The starting design is a 63-residue helical minibinder that sets its first two helices against the target, a Roadblock/LC7 domain-containing protein. Every structure and binding effect described here is predicted by computation, not measured.

Target sequence: MFKMDEIKNFINDLGITAFENNIKIAGLAIVSDSGTIVFQTDNWDLTNHGTKIINIVKGDSSFVLNDLEFTVVDTNTEGIVATNNGGMGHVIFVPFQGGVLVSYAMPQADPPKALTFLKTYTNELNGKV

Starting binder: MRREILDRAYDEVVDEYLKSLSQKKSPEELEEMRARFQAQIEEIDALPQASDEQFEEYARRSR

This is the structural model for those sequences.
């Protein structure tokens, strides 16, 4: 069971490490399998979209978040990469035991690299959400 | 020391960009935002190789 202080430490460590490794992520959210938004960064408001996010992971080929259109461009065993049609960035979904780690990646990101990076952090989330 | 400054600069630019994307924008506004964001990130990405003088000038200008 993750307390808020533990979530904040997890997010802080992830963010610092992402910067050090030039991963180019901008926003993060943790969404439970029930669609509850367990955490979201202040710069990325996904309020009321938790169920939509869980449904996207189940097999949508495209979706809209915050008035931006995304097309799924990669699906594999580690997760899902979707790219904004206008080049504004990417959304990366990484399932874990209990939910989904969701990230907004910058246009300059390398999405496969970002997905692999985020996957290493989901092991810490398994069963704790 | 310099890493904390770089991390903060990165976070501030990123926060502004992502918060702005949550608001409705015209295609023209989106392109302008993308171009500005790209330039800002490129500037920060160059700072690890910058001289101390260039780094201090960036920090001063970005306040």
């Amino acid at each position: 069971m993750f307390k808020m202080d533990e979530i904040k430490n997890f997010i802080n460590d992830l963010g610092i490490t992402a910067f050090e490794n030039n991963i180019k992520i901008a926003g993060l959210a943790i969404v439970s399998d029930s669609g509850t938004i367990v955490f979201q960064t202040d710069n990325w408001d996904l309020t009321n979209h938790g169920t939509k996010i869980i449904n996207i992971v189940k097999g949508d080929s495209s979706f809209v978040l915050n008035d931006l259109e995304f097309t799924v461009v990669d699906t594999n065993t580690e997760g899902i990469v979707a790219t904004n049609n206008g080049g504004m960035g990417h959304v990366i979904f990484v399932p874990f035991q209990g939910g989904v780690l969701v990230s907004y990646a910058m246009p300059q990101a390398d999405p496969p690299k970002a997905l692999t990076f985020l996957k290493t952090y989901t092991n810490e989330l398994n069963g704790k959400v | 020391m310099r890493r904390e400054i770089l991390d903060r600069a990165y976070d501030e630019v990123v926060d502004e960009y992502l918060k702005s994307l949550s608001q409705k924008k015209s295609p023209e506004e989106l392109e302008e935002m993308r171009a500005r964001f790209q330039a800002q990130i490129e500037e920060i990405d160059a700072l690890p190789q910058a001289s101390d003088e260039q780094f201090e000038e960036y920090a001063r200008r970005s306040r």

On binder helix 1, L6, D7 and Y10 gather around target F19, while V14, Y17, L18 and L21 cover a largely hydrophobic surface that includes target A26, W44, L68, M88, Y104 and M106. Helix 2 adds a hydrogen bond from Q38 to target Q108 and a salt bridge from D45 to target K24. Each mutant is made from, and compared with, the baseline: the best binder so far.

## Mutant 1: R3T, D15L, Y17W

Together, R3T, D15L and Y17W on helix 1 are predicted to be strongly deleterious. In the baseline, R3 only grazes the target, but D15 hydrogen-bonds to target N43 and Y17 to the backbone of target M88. Disturbing those bonds may matter, though the mutant cannot be placed reliably enough to tell.

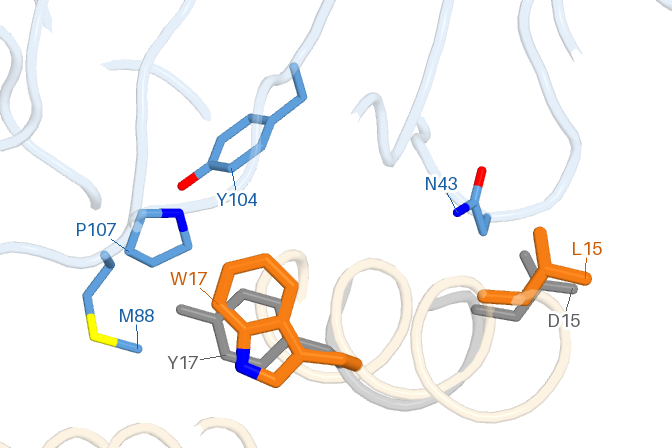
Y17W and D15L beside target N43, M88, Y104 and P107, with old side chains gray, new ones orange and target residues blue. In every panel, a dashed line is a polar contact in that particular model; a bond that most other predictions lack is treated as absent in the text.

## Mutant 2: D15I

With D15I alone, predicted affinity falls. Isoleucine still touches target N43 but cannot hydrogen-bond through its side chain, suggesting that a polar residue suits this spot better. Binder Y10 and F37 also lose contact with target M106.

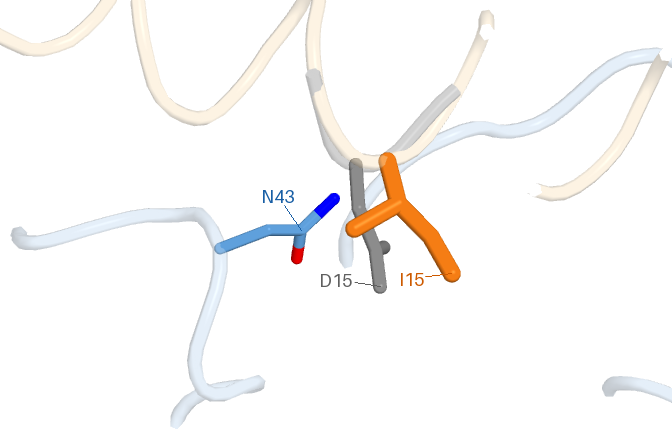
D15I next to target N43.

## Mutant 3: P48I

P48I, on helix 2, is predicted to be beneficial. Proline has no lasting target contact, whereas isoleucine reaches target F19, plausibly burying more of its ring. Binder Y10 gains a hydrogen bond to the backbone of target I25, and binder I41 meets target K24, although Y10 and F37 give up some packing. P48I joins the baseline.

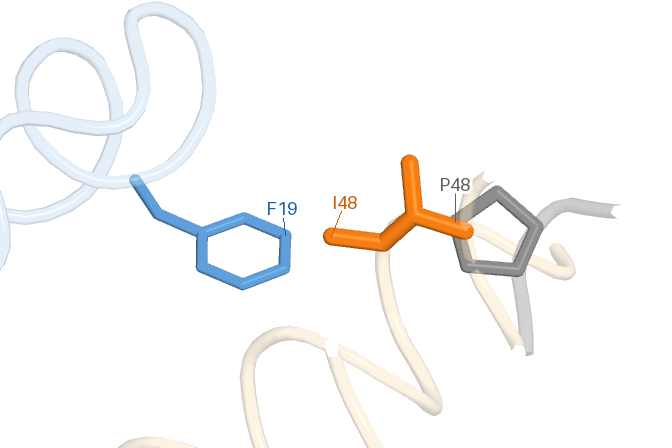
P48I next to target F19.

## Mutant 4: D45S

The D45S mutant is expected to be a weaker binder. Helix 2 loses its salt bridge to target K24, and the short serine only brushes target N22. The likely cost is giving up an interaction with little to replace it.

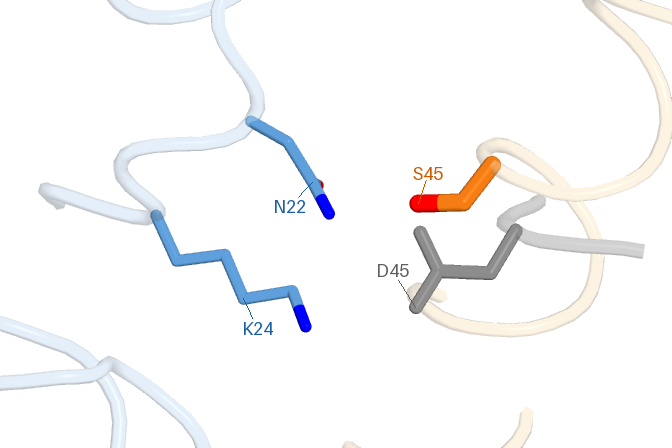
D45S with target N22 and K24.

## Mutant 5: M33I, L47T, R63Q

The combination of M33I, L47T and R63Q ranks lower. None of the original residues contacts the target consistently, and the new I33 only skims target M88. Elsewhere, binder L6 leaves target F19, and binder Y10 trades its hydrogen bond with target I25 for one with target K24. The effect may be indirect and cannot be assigned to one mutation.

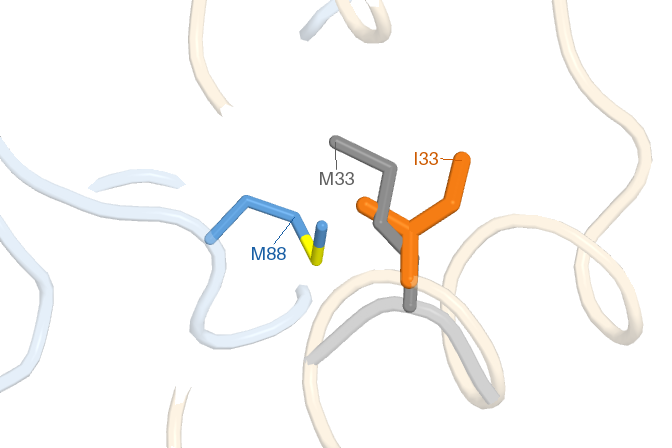
M33I near target M88.

## Mutant 6: S22A, S51P, A59V

Predicted affinity rises with S22A, S51P and A59V. Position 22, on helix 1, sheds glancing contacts with target N43, W44 and N66, and none of the new side chains steadily engages the target. Binder I44 now meets target F19, but contacts explain little here. Alanine in a helix or proline in a loop might steady the fold. All three mutations are carried forward.

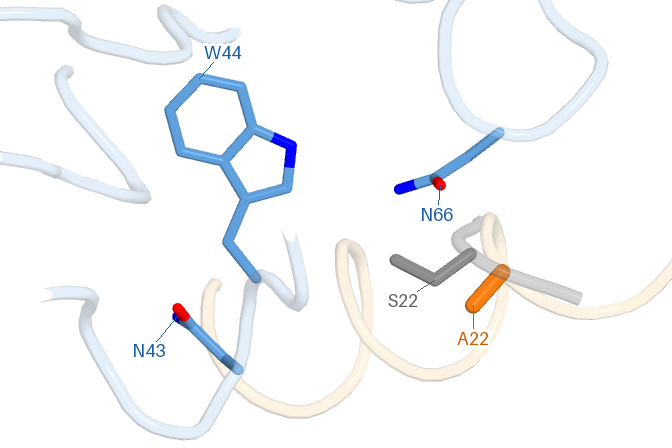
S22A near target N43, W44 and N66.

## Mutant 7: D7T, L18I, L21F

D7T, L18I and L21F are jointly computed to be highly unfavorable. Binder I18 loses target A26 and N43 while picking up N66, binder F21 loses target Y104, and binder T7 hardly reaches target F19. Both leucine replacements are hydrophobic, which hints that shape matters along this face of helix 1.

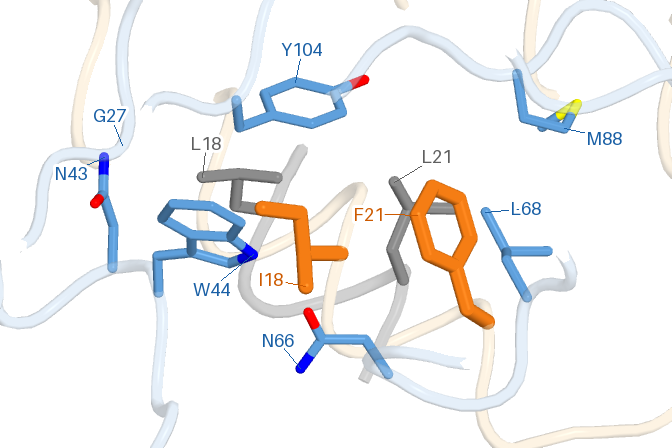
L18I and L21F among target N43, W44, N66, L68, M88 and Y104.

## Mutant 8: L18Y

L18Y alone makes predicted affinity fall sharply. The leucine nestles among target A26, N43, W44 and Y104, whereas the tyrosine mutant has no dependable bound model. A larger, rigid ring with a hydroxyl probably does not fit this pocket.

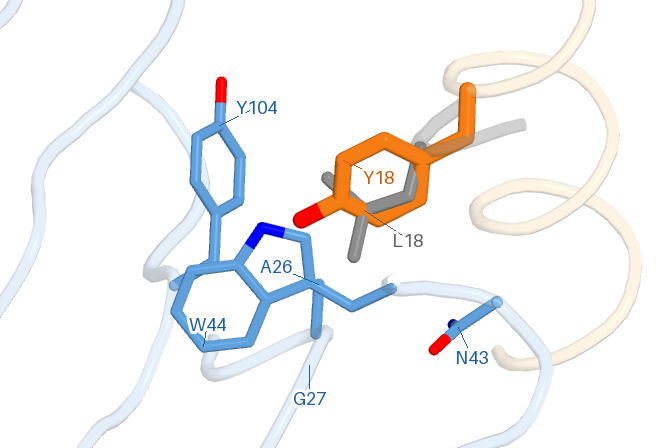
L18Y among target A26, G27, N43, W44 and Y104.

## Mutant 9: D7E, D15E, L21D

The mutant carrying D7E, D15E and L21D ranks far lower. The glutamates keep the contacts with target F19 and N43, but position 21 loses target L68, M88 and Y104 and brings a negative charge near target D67. The binder shifts, and its Y10 and Y17 lose their hydrogen bonds to the target backbone. Lost hydrophobic packing and charge repulsion are plausible causes, though L21D is not tested alone.

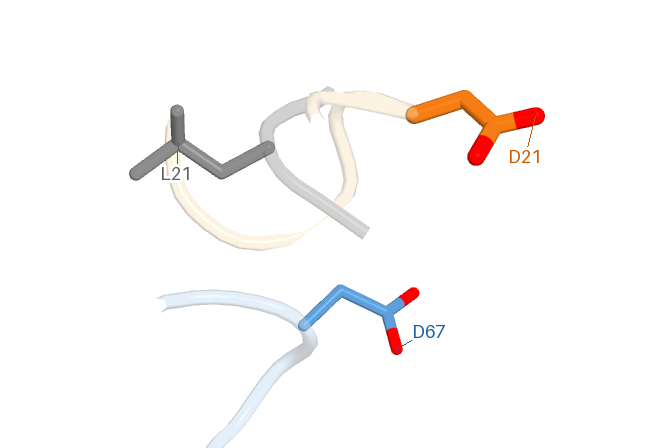
L21D near target D67, with the old binder laid onto the new pose.

## Mutant 10: Q38S

Q38S, on helix 2, is predicted to be neutral. In the current baseline, glutamine simply rests against target Q108; serine hydrogen-bonds to it instead. The exchange appears even, and Q38 stays.

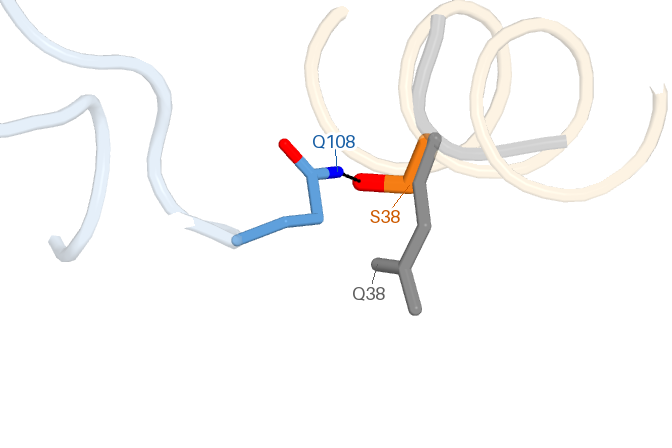
Q38S next to target Q108.

## Mutant 11: R63Q

R63Q leaves predicted affinity about the same and is not kept. Neither side chain at the binder's C-terminus holds a target contact. This points to M33I or L47T in mutant 5, although the baseline has since changed.

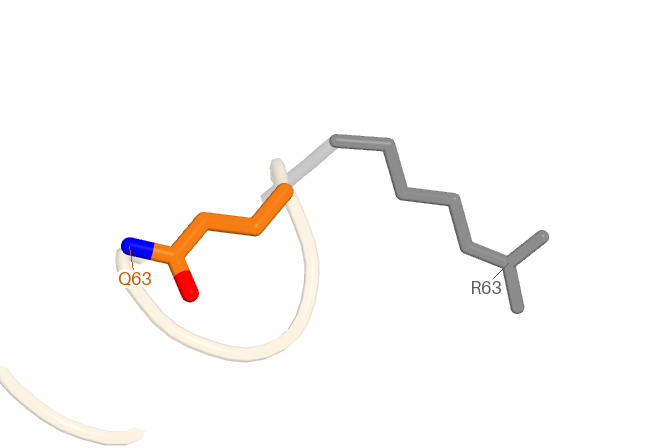
R63Q, with no target residue close enough to draw.

## Mutant 12: D7F, Y10K, I41T

D7F, Y10K and I41T together are predicted to be deleterious. Binder F7 adds contact with target I16, but K10 loses the tyrosine's contacts with target K24 and I25. Binder T41 hydrogen-bonds to target Q108 in place of broader packing against target K24, M106 and Q108. Losses at either position could outweigh the gains.

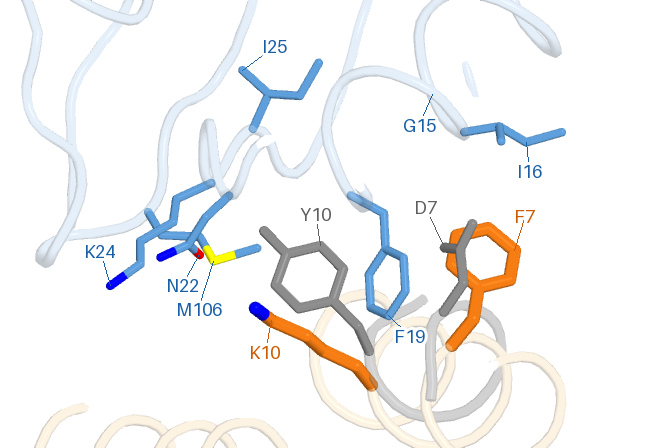
Y10K and D7F with target I16, F19, K24, I25 and M106.

## Mutant 13: D7W, Y10Q, D15N

With D7W, Y10Q and D15N, the design is expected to be a much weaker binder. Binder W7 spreads over target N12, G15, I16 and F19 and hydrogen-bonds to the G15 backbone, while binder N15 stays on target N43. However, Q10 lacks the bond to target I25, and binder Y17 and L18 lose some packing. Extra contact at the edge apparently cannot offset a loosened center.

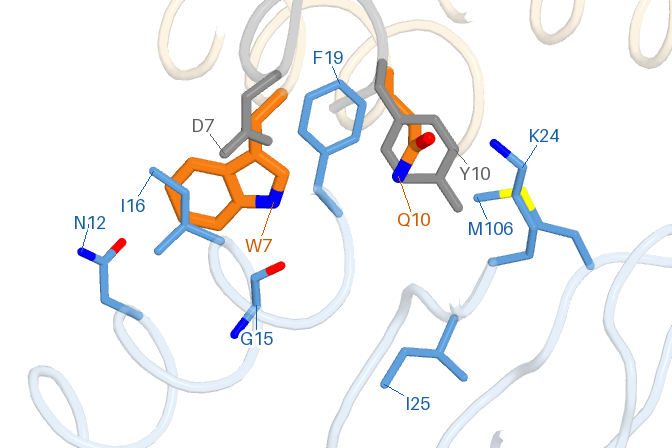
Y10Q and D7W with target N12, G15, I16, F19, K24, I25 and M106.

## Mutant 14: E12R

E12R, on helix 1, is computed to be neutral and is not adopted. Neither residue has a steady target partner, which may be why the charge reversal is tolerated. Binder I48 loses contact with target F19 at no evident cost.

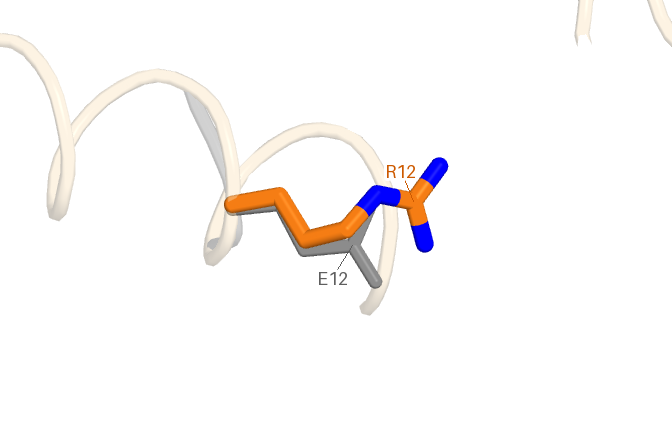
E12R, with no target residue near enough to show.

## Mutant 15: D45Y

D45Y ranks about level with the baseline. The salt bridge disappears, but tyrosine lies against target F19, N22 and K24 and hydrogen-bonds to the F19 backbone. Unlike serine, it seems to replace what it removes. The baseline keeps D45.

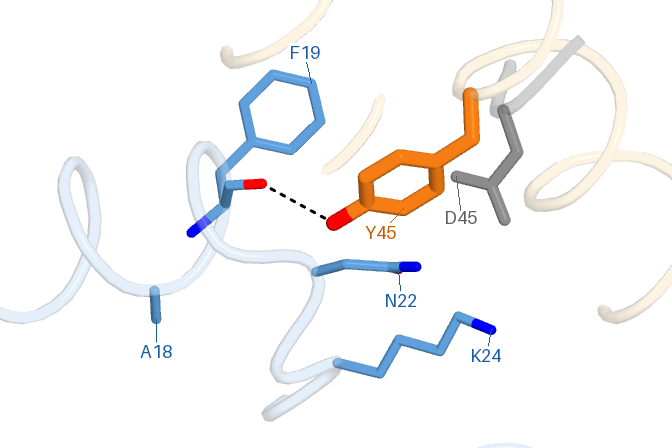
D45Y with target A18, F19, N22 and K24.

## Mutant 16: D7F

On its own, D7F is predicted to be neutral. Phenylalanine keeps the contact with target F19 and adds target G15 and I16 without apparent benefit, so D7 remains. The decline in mutant 12 therefore more likely involves Y10K or I41T.

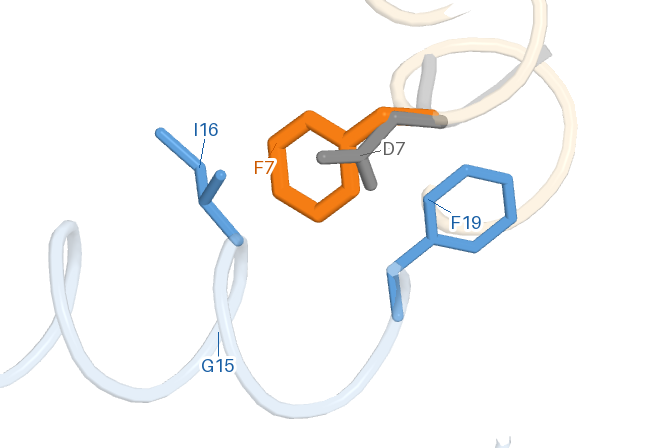
D7F beside target G15, I16 and F19.

## Mutant 17: D7A, Y10V, D15N

Predicted affinity falls with D7A, Y10V and D15N. Binder A7 and V10 still touch target F19, and N15 hydrogen-bonds to target N43, but valine loses the tyrosine's contacts with target K24 and I25. Every mutant replacing Y10 shares this loss, making it a likely cause, though other mutations always accompany it.

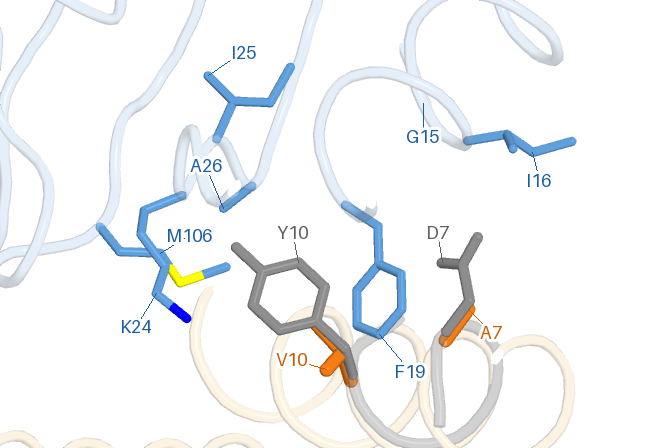
Y10V and D7A with target F19, K24, I25, A26 and M106.

## Mutant 18: Y17V, K19D, L21V

Y17V, K19D and L21V in combination are computed to be very unfavorable. In the baseline, Y17 hydrogen-bonds to the backbone of target M88, K19 touches target N43, and L21 covers target L68, M88 and Y104. The smaller valines may leave this surface underfilled, but no trustworthy pose is available to confirm it.

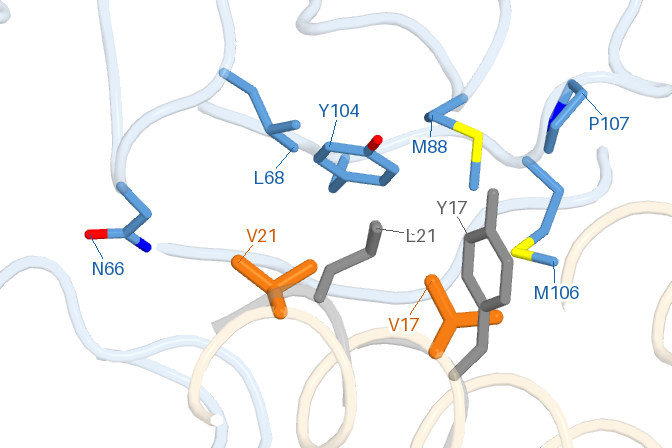
L21V and Y17V near target L68, M88, Y104, M106 and P107, with the mutant laid onto the earlier design's pose.

## The final design

The best design is mutant 6, which carries S22A, P48I, S51P and A59V. It ranks far higher than the start, and its interface is predicted with confidence.

Final binder: MRREILDRAYDEVVDEYLKSLAQKKSPEELEEMRARFQAQIEEIDALIQAPDEQFEEYVRRSR

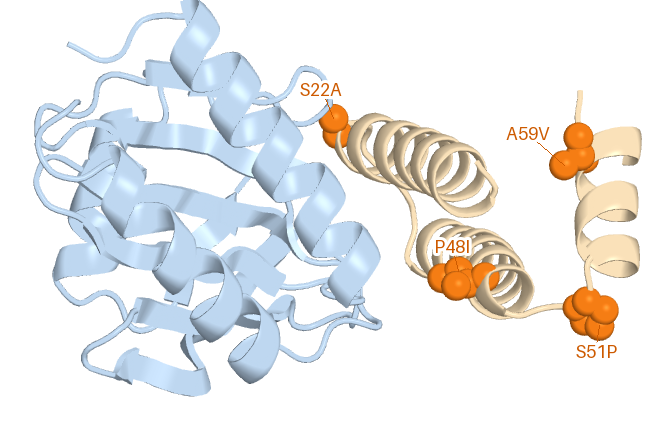
The final complex, with the target pale blue, the binder pale orange and side chains that differ from the start as orange spheres.

## What this target wants

The predictions favor a closely fitted hydrophobic face on binder helix 1. Leucine at 18 suits the pocket of target A26, N43, W44 and Y104, leucine at 21 covers target L68, M88 and Y104, and V14 meets target A26 and M106. Tyrosines at 10 and 17 combine packing with hydrogen bonds to the backbone of target I25 and M88, respectively. The evidence for positions 10, 17 and 21 comes only from combined mutations. At 15, beside target N43, aspartate is preferred to isoleucine.

On helix 2, the predictions favor isoleucine over proline at 48, near target F19. Position 45 appears to need a side chain that engages target K24, either by charge, as aspartate does, or by packing, as tyrosine does.

They argue against tyrosine at 18, serine at 45 and, less directly, an acid at 21 near target D67 or smaller replacements for the helix 1 tyrosines. Added bulk at position 7 makes more contact but brings no predicted gain in affinity.